# Nanobody mutations against very short patch repair endonuclease

The target is very short patch repair endonuclease from Alphaproteobacteria.

Target sequence: MRAPRPDPDTSARMAMVRQRGTEIEATVATVLRELGLRYRKNVKKLPGSPDFANRSRNWAVFVNGCFWHHHTGCRRATIPKSNSDFWTTKFRDNRRRDARAIRRLRQDGYRVVVIWECERDRIRAKLGKILETCRIDSR

Starting nanobody, numbered sequentially rather than by an antibody scheme: QLQLVESGGGLVQAGGSMRLSCAASGSVSDKLIGWHRQAPGKQRELVAAIEGEETFYDDSVKGRFTISRDNTKNTVYLQMNSLKVEDTAVYYCARIVIRRGSPYEYWGQGTQVTVSS

Folding the sequences together gives this model.
């Protein structure tokens, strides 16, 4: 772990790492490559500008941080004590925007996978679902 | 990718005023930009933010600090009045990216503000 001990310095460093999003995005990129999935990053042409996508194969991946939002059941789903109304509004607006984008992508035939920052141990399993097309019936 | 450069810091006596500037490499009119500060031995904290016509101020600076934006100069300002010794910190300008509920922030080098008693 260093799951952070709950001390102020550790929390600040972890917040900065989560704010960049580079660690979780890099892990997703690595797993995508290991699965043989070709992709482009930050695909602005698609609704919601997915972090990773392949337009010819109709899939998209969104990488969500747990910080500053209400990821149900996640210990990282916190709101700053001061100015909580401001952040609550910004998180709600962001969630609504994401939901519309995901709905639009799925209507266009895309497989959409959402990876939360707290789901590091589940990344491979969730991304593997991109490969599951017509092989599910064998189970 | 938006780059941000802070300037305007320095030494000021308590009760004085100072204006910080955050020059951006591109448009800031539709982006959430925040001023943060970090005092020695403390966590970095959000002081003020602006997005469109909406502003936010931490309670510790409300009424004393004003955040504003000049879209023609791609610059965000922090006007700091009635400065206190407790305002001493390195001030950082950052873009706050709230994507799917997770804020992403891009940090500059910071500008030191020192308030003497």
């Amino acid at each position: 772990m260093r799951a952070p001990r709950p001390d102020p310095d550790t929390s600040a460093r972890m917040a900065m790492v989560r704010q960049r999003g580079t660690e979780i995005e890099a892990t997703v990129a690595t797993v995508l490559r290991e699965l043989g999935l070709r992709y482009r990053k930050n695909v602005k042409k698609l609704p919601g500008s997915p972090d990773f996508a392949n337009r010819s194969r109709n899939w998209a991946v969104f990488v969500n941080g747990c910080f500053w939002h209400h990821h149900t059941g996640c210990r990282r789903a916190t709101i700053p004590k001061s100015n909580s109304d401001f952040w609550t509004t910004k998180f709600r607006d962001n969630r609504r925007r994401d939901a519309r984008a995901i709905r639009r992508l799925r209507q266009d035939g895309y497989r959409v996978v959402v990876i939360w920052e707290c789901e590091r141990d589940r990344i491979r399993a969730k991304l593997g679902k991109i490969l599951e097309t017509c092989r599910i019936d064998s189970r | 990718q938006l780059q941000l450069v802070e300037s305007g810091g320095g030494l000021v006596q308590a009760g004085g005023s100072m204006r910080l500037s955050c020059a951006a490499s591109g448009s800031v009119s539709d982006k959430l930009i925040g001023w943060h500060r970090q005092a020695p031995g403390k966590q970095r904290e959000l002081v003020a933010a602006i997005e469109g016509e909406e502003t936010f101020y931490d309670d510790s600076v409300k009424g004393r600090f004003t955040i504003s934006r000049d879209n023609t100069k791609n610059t965000v300002y922090l006007q700091m009045n009635s400065l206190k010794v407790e305002d001493t910190a390195v001030y950082y300008c950052a873009r706050i990216v709230i994507r799917r509920g997770s804020p992403y922030e891009y940090w500059g080098q910071g500008t030191q503000v020192t308030v003497s008693s």

All structures and binding effects described here are computed predictions, not experimental measurements.

## The nanobody's CDR loops

The first variant, G101V, puts a branched side chain on the nanobody's Gly101 in CDR3. The starting design, our baseline, cannot be placed reliably on the target, so its residues have no assignable contacts. Predicted affinity is about the same, and the valine variant's placement is also uncertain. The baseline stays as it is.

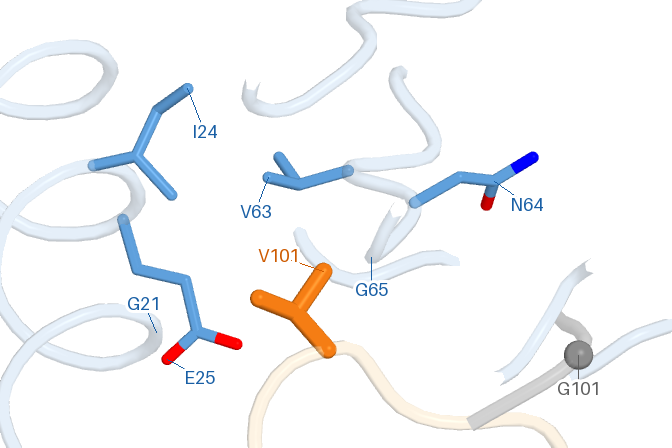
G101V near target Gly21, Ile24 and Asn64, with the old binder overlaid on the new pose (old side chain gray, new one orange, target residues blue). Dashes in these pictures mark polar contacts in a single prediction; the discussion ignores those that don't recur across predictions.

Y104F removes the hydroxyl from CDR3's Tyr104, whose partners are unknown. It is expected to neither help nor hurt. The aromatic ring remains, and no clear binding mode emerges.

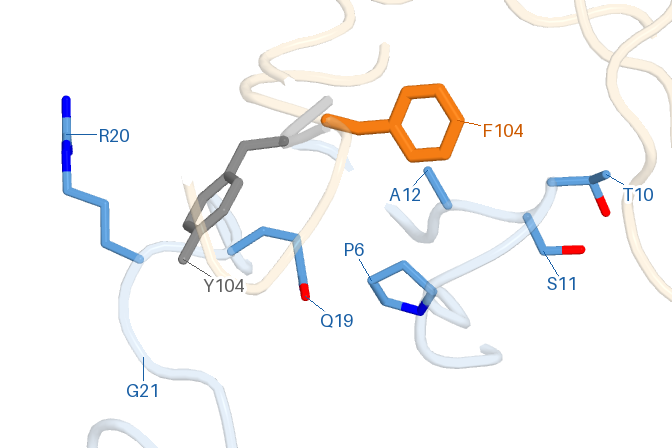
Y104F with target Thr10, Gln19 and Arg20.

Next, F56Y adds a hydroxyl to Phe56 in CDR2 while G101R adds a positive charge to CDR3. Together they leave predicted affinity essentially unchanged. Neither side chain can be assigned a partner, and the pair is not kept.

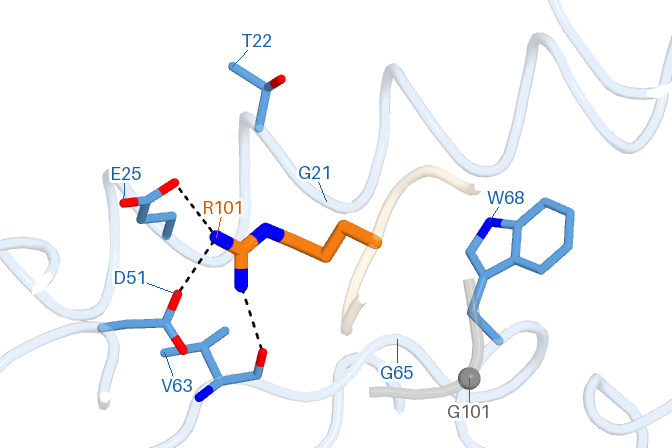
G101R near target Glu25, Asp51 and Trp68, with the old binder overlaid on the new pose.

I98N exchanges hydrophobic Ile98 in CDR3 for a polar amide of similar size. This is predicted to destabilize the complex. The position may need a nonpolar surface, although neither design offers dependable contacts to support that inference.

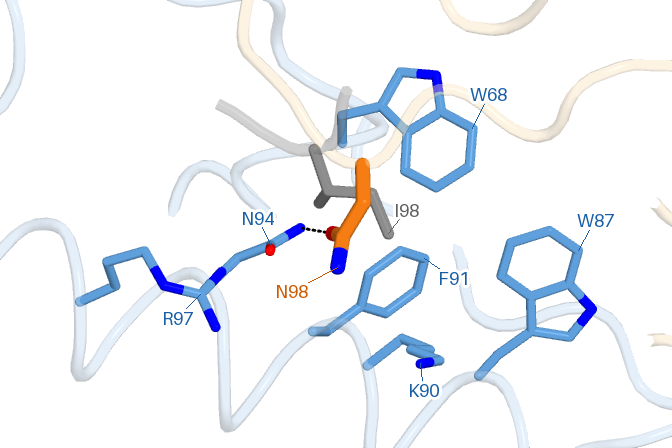
I98N among target Trp68, Trp87, Phe91 and Asn94.

In CDR2, E51W replaces acidic Glu51 with a large indole. Predicted affinity is lower. With the docking unresolved, either the added bulk or the lost charge could be responsible.

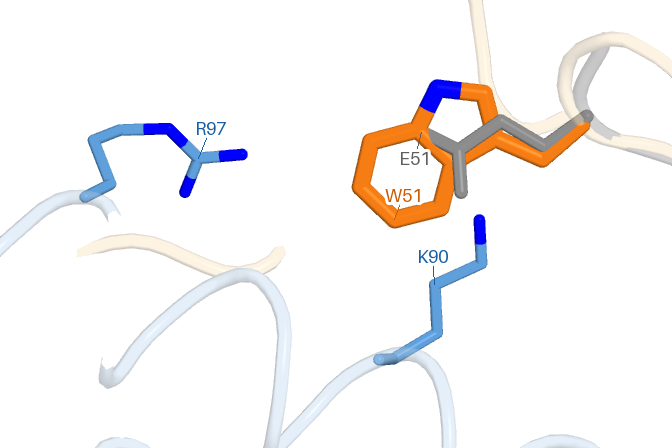
E51W beside target Lys90 and Arg97, with the old binder overlaid on the new pose.

E51M puts a slimmer, flexible, neutral side chain at the same position. It too is expected to hurt, again without a defined binding mode. Since two very different shapes fare worse, losing the carboxylate is the simplest common explanation.

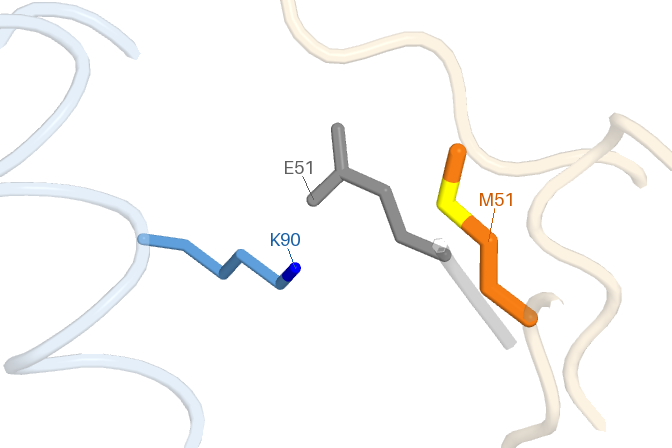
E51M beside target Lys90.

Back in CDR3, G101Y gives Gly101 an aromatic ring with a polar tip. Predicted affinity hardly moves, and the nanobody's position is still unsettled. Valine, arginine (alongside F56Y) and tyrosine all make little difference here, but tolerance in a design that is not clearly docked says little about the room available in a formed interface.

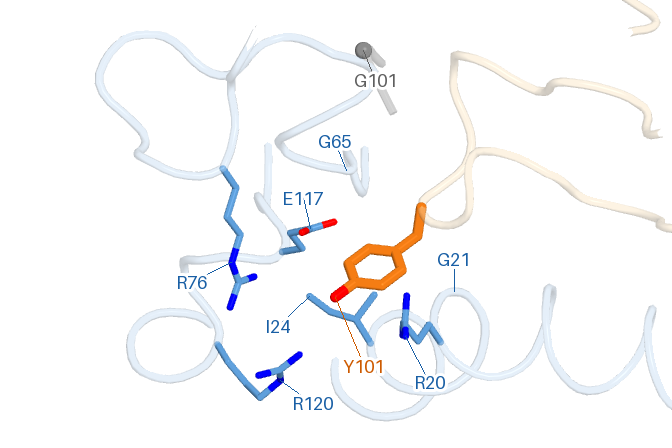
G101Y near target Arg20, Ile24 and Glu117, with the old binder overlaid on the new pose.

L32F turns Leu32 in CDR1 into an aromatic residue, and predicted affinity falls. The ring may be harder to accommodate than leucine, but there are no trustworthy contacts to explain the result.

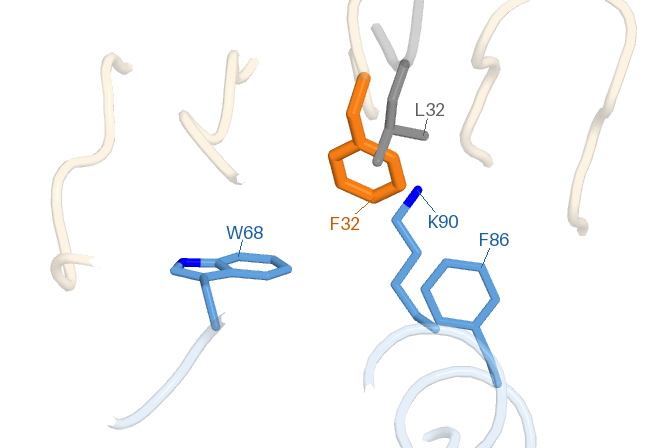
L32F with target Trp68, Phe86 and Lys90.

Y57A and D58L together remove the ring of Tyr57 and the charge of Asp58 in CDR2. The predicted stability of the complex stays about level. Placement remains ambiguous, and the individual effects cannot be separated.

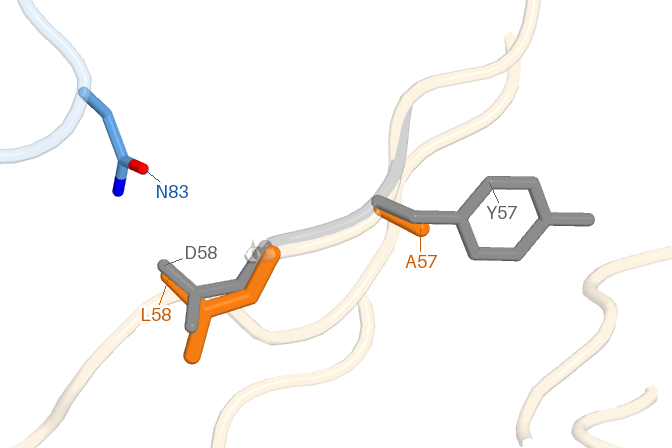
Y57A and D58L near target Asn83, with the old binder overlaid on the new pose.

I96K introduces a positive charge at Ile96, near the start of CDR3. The mutation is expected to hurt. Lysine would be costly if this position needs to be buried, though the uncertain geometry leaves that a guess.

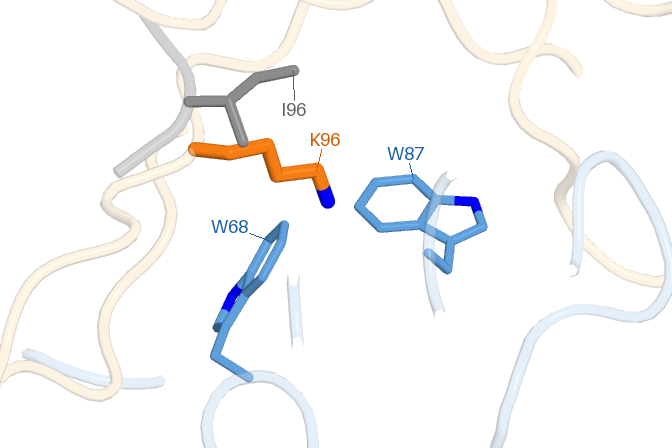
I96K with target Trp68 and Trp87.

## The middle of CDR3

The baseline is still the starting sequence when S102W replaces small, polar Ser102, which has no established partners, with tryptophan. This is predicted to stabilize the complex, and the variant becomes the new baseline.

The nanobody now adopts a well-defined position. Its Trp102 lies against target Gly21, Ile24, Asn64, Gly65 and Glu117 and forms a hydrogen bond to the backbone of target Val63. Glycines leave the main chain exposed for a flat ring to rest on, isoleucine supplies nonpolar surface, and an indole NH can donate to a carbonyl. Tryptophan probably anchors the loop by combining these features over an area that serine cannot cover.

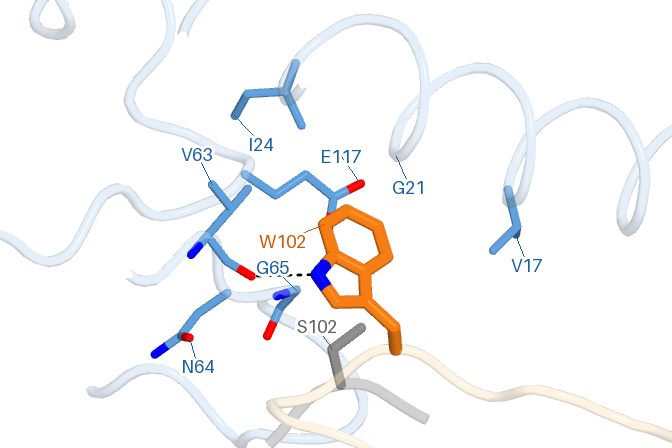
S102W among target Gly21, Ile24, Val63, Asn64, Gly65 and Glu117.

With Trp102 carried forward, R100S shortens the nanobody's Arg100 and removes its charge. In the baseline, this arginine forms a salt bridge with target Asp51, hydrogen bonds to the backbones of target Gly48 and Ser49, and rests on target Phe62. Its own backbone pairs with that of target Gly65.

Predicted affinity is lower with serine, and the binding mode is no longer clear. A serine could in principle keep the main-chain hydrogen bond, but it is probably too short to reach the side-chain partners. The mutation is dropped.

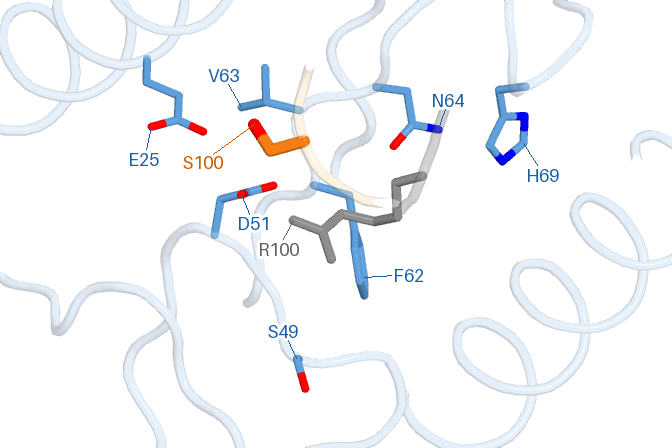
R100S near target Ser49, Asp51 and Phe62, with the variant overlaid on the baseline's pose.

G101W places a tryptophan on the nanobody's Gly101, which only grazes target Gly65, Trp68 and His69. The change is predicted to destabilize the complex, and the variant cannot be docked with any certainty. Light contact does not necessarily mean spare room. With both neighbors engaged, an indole here may crowd the target or bend the loop away from its binding conformation.

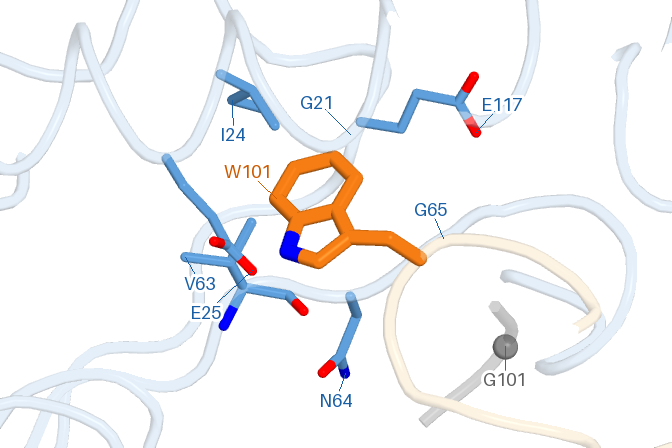
G101W near target Gly21, Ile24, Val63 and Gly65, with the variant overlaid on the baseline's pose.

I98E puts a carboxylate where the nanobody's Ile98 leans on target Trp68. It is expected to hurt, and no reliable placement survives. Holding a charge against an aromatic face means giving up water with little in return. Asparagine also fares worse at this position in the starting sequence, so the likely common problem is the loss of hydrophobic packing.

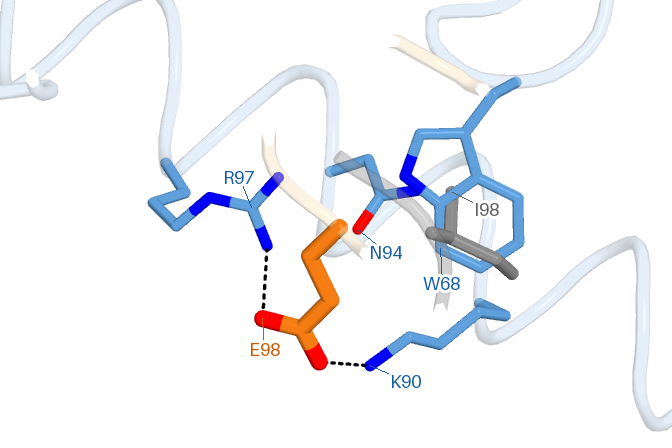
I98E with target Trp68, Lys90, Asn94 and Arg97.

## CDR2 and CDR3 around the target's aromatic residues

T55I swaps the hydroxyl of Thr55 in CDR2 for more hydrocarbon while keeping the branched shape. The threonine makes only glancing contact with target Phe86. Predicted affinity is about the same, so the baseline keeps Thr55. The nanobody shifts on the target, and Ile55 finds no consistent partner. This position seems too peripheral for extra nonpolar surface to be put to use.

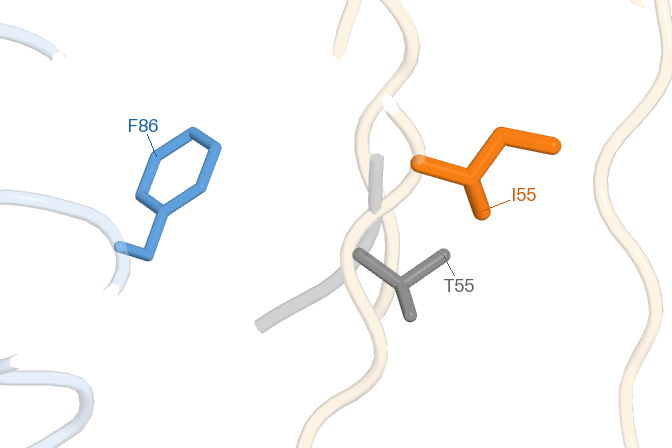
T55I near target Phe86.

G101T tries a small, branched, polar side chain at the nanobody's Gly101, which lightly brushes target Gly65, Trp68 and His69. Predicted affinity drops, and the placement becomes uncertain.

Threonine is much smaller than tryptophan, yet both fare worse. That suggests either very little space or a backbone conformation that glycine adopts most easily. The neutral results for valine, arginine and tyrosine fit this reading because they come from the starting sequence, which has no defined binding mode to disrupt.

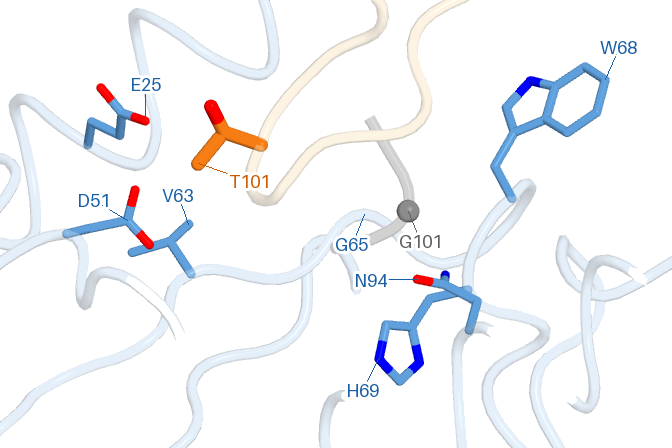
G101T near target Gly65, Trp68, His69 and Asn94, with the variant overlaid on the baseline's pose.

P103L replaces the ring of Pro103 in CDR3, which sits against target Val17 and Trp68, with leucine. The mutation is expected to help, and it joins S102W in the baseline.

Leu103 itself has no persistent target contact in this model, but the rest of the loop rearranges. The nanobody's Ile98 gains packing against target Trp87 and Asn94. Its Arg100 gains contact with target Asp98 while losing the hydrogen bonds to the backbones of target Gly48 and Ser49. The benefit therefore looks indirect: proline restricts the main chain, and releasing that restriction may let CDR3 settle more closely against the target's helix.

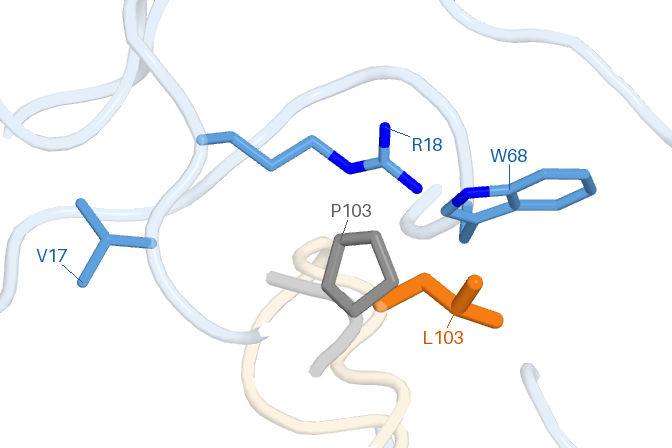
P103L with target Val17, Arg18 and Trp68.

F56Y and R100H are made together on this baseline. The nanobody's Phe56 rests on target Asn83 and Phe86. Its Arg100 forms the salt bridge with target Asp51, touches target Phe62, Asn64 and Asp98, and pairs backbones with target Gly65. Predicted affinity is far higher for the double mutant, and both mutations are kept.

Tyr56 retains the ring's contacts and adds a hydrogen bond to target Asn83. His100 fits against target Pro50 and Phe62, hydrogen bonds to target Asp51 and the Gly48 backbone, and preserves the main-chain bond to Gly65. The nanobody also shifts, and its Arg99 takes up a salt bridge with target Asp51. Its framework residue Leu46 meets target Phe86, while its Leu32 trades contact with target Trp87 for target Lys90.

Unlike serine, histidine plausibly has enough size and hydrogen-bonding capacity to fill this site while a neighbor supplies the charge. Still, neither mutation is tested alone. The earlier F56Y variant includes G101R and lacks a clear binding mode, so the gain has to be credited to the pair.

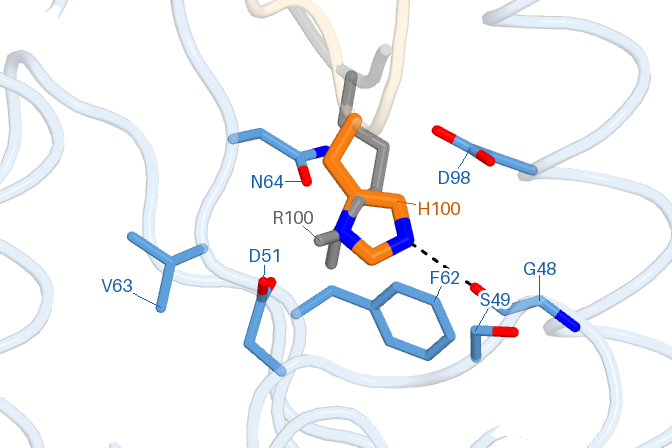
R100H among target Gly48, Ser49, Asp51, Phe62 and Asp98.

## The interface as a whole

The best design carries F56Y, R100H, S102W and P103L. Its predicted affinity is far higher than that of the starting nanobody, and its interface is modelled with confidence.

Final nanobody: QLQLVESGGGLVQAGGSMRLSCAASGSVSDKLIGWHRQAPGKQRELVAAIEGEETYYDDSVKGRFTISRDNTKNTVYLQMNSLKVEDTAVYYCARIVIRHGWLYEYWGQGTQVTVSS

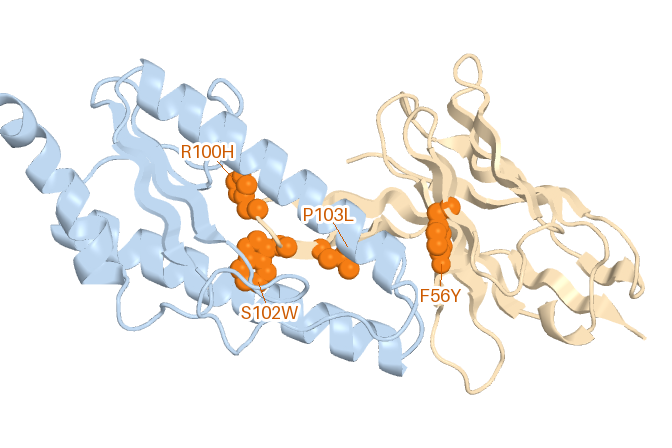
The whole final complex, with the target pale blue, the nanobody pale orange and the side chains that differ from the start as orange spheres.

The predictions favor a CDR3 anchored by a large aromatic hydrogen-bond donor at position 102. Tryptophan there covers the target surface formed by Arg20, Gly21, Ile24, Asn64, Gly65 and Glu117 and bonds to the Val63 backbone. They also favor a positive partner for target Asp51, supplied in the best design by the nanobody's Arg99, which additionally hydrogen bonds to target Asn42 and the Ser49 backbone. Position 100 suits a side chain that can both pack and hydrogen bond, with histidine faring best in combination with Tyr56. Position 101 is best left as glycine, whose backbone now bonds to target Asn94.

Around the target's exposed aromatic residues, the models favor aliphatic side chains. The nanobody's Leu32, Leu46 and Ala49 gather on target Phe86, and its Leu46, Ile96, Ile98 and Leu103 meet target Trp87. In this final arrangement Leu103 also reaches target Trp68. Polar partners border the patch: the nanobody's Tyr56 bonds to target Asn83, and its Glu51 and Glu54 both form salt bridges with target Lys90, which may explain why neutral replacements at position 51 fare worse.

The predictions argue against polar or charged residues at nanobody positions 96 and 98, removing the acid at 51, enlarging Leu32 to phenylalanine, cutting position 100 down to serine, and adding a side chain at 101 once the loop is docked. They favor keeping the tryptophan anchor and its neighboring glycine, covering target Phe86 and Trp87 with nonpolar side chains, and meeting target Asp51 and Lys90 with opposite charges.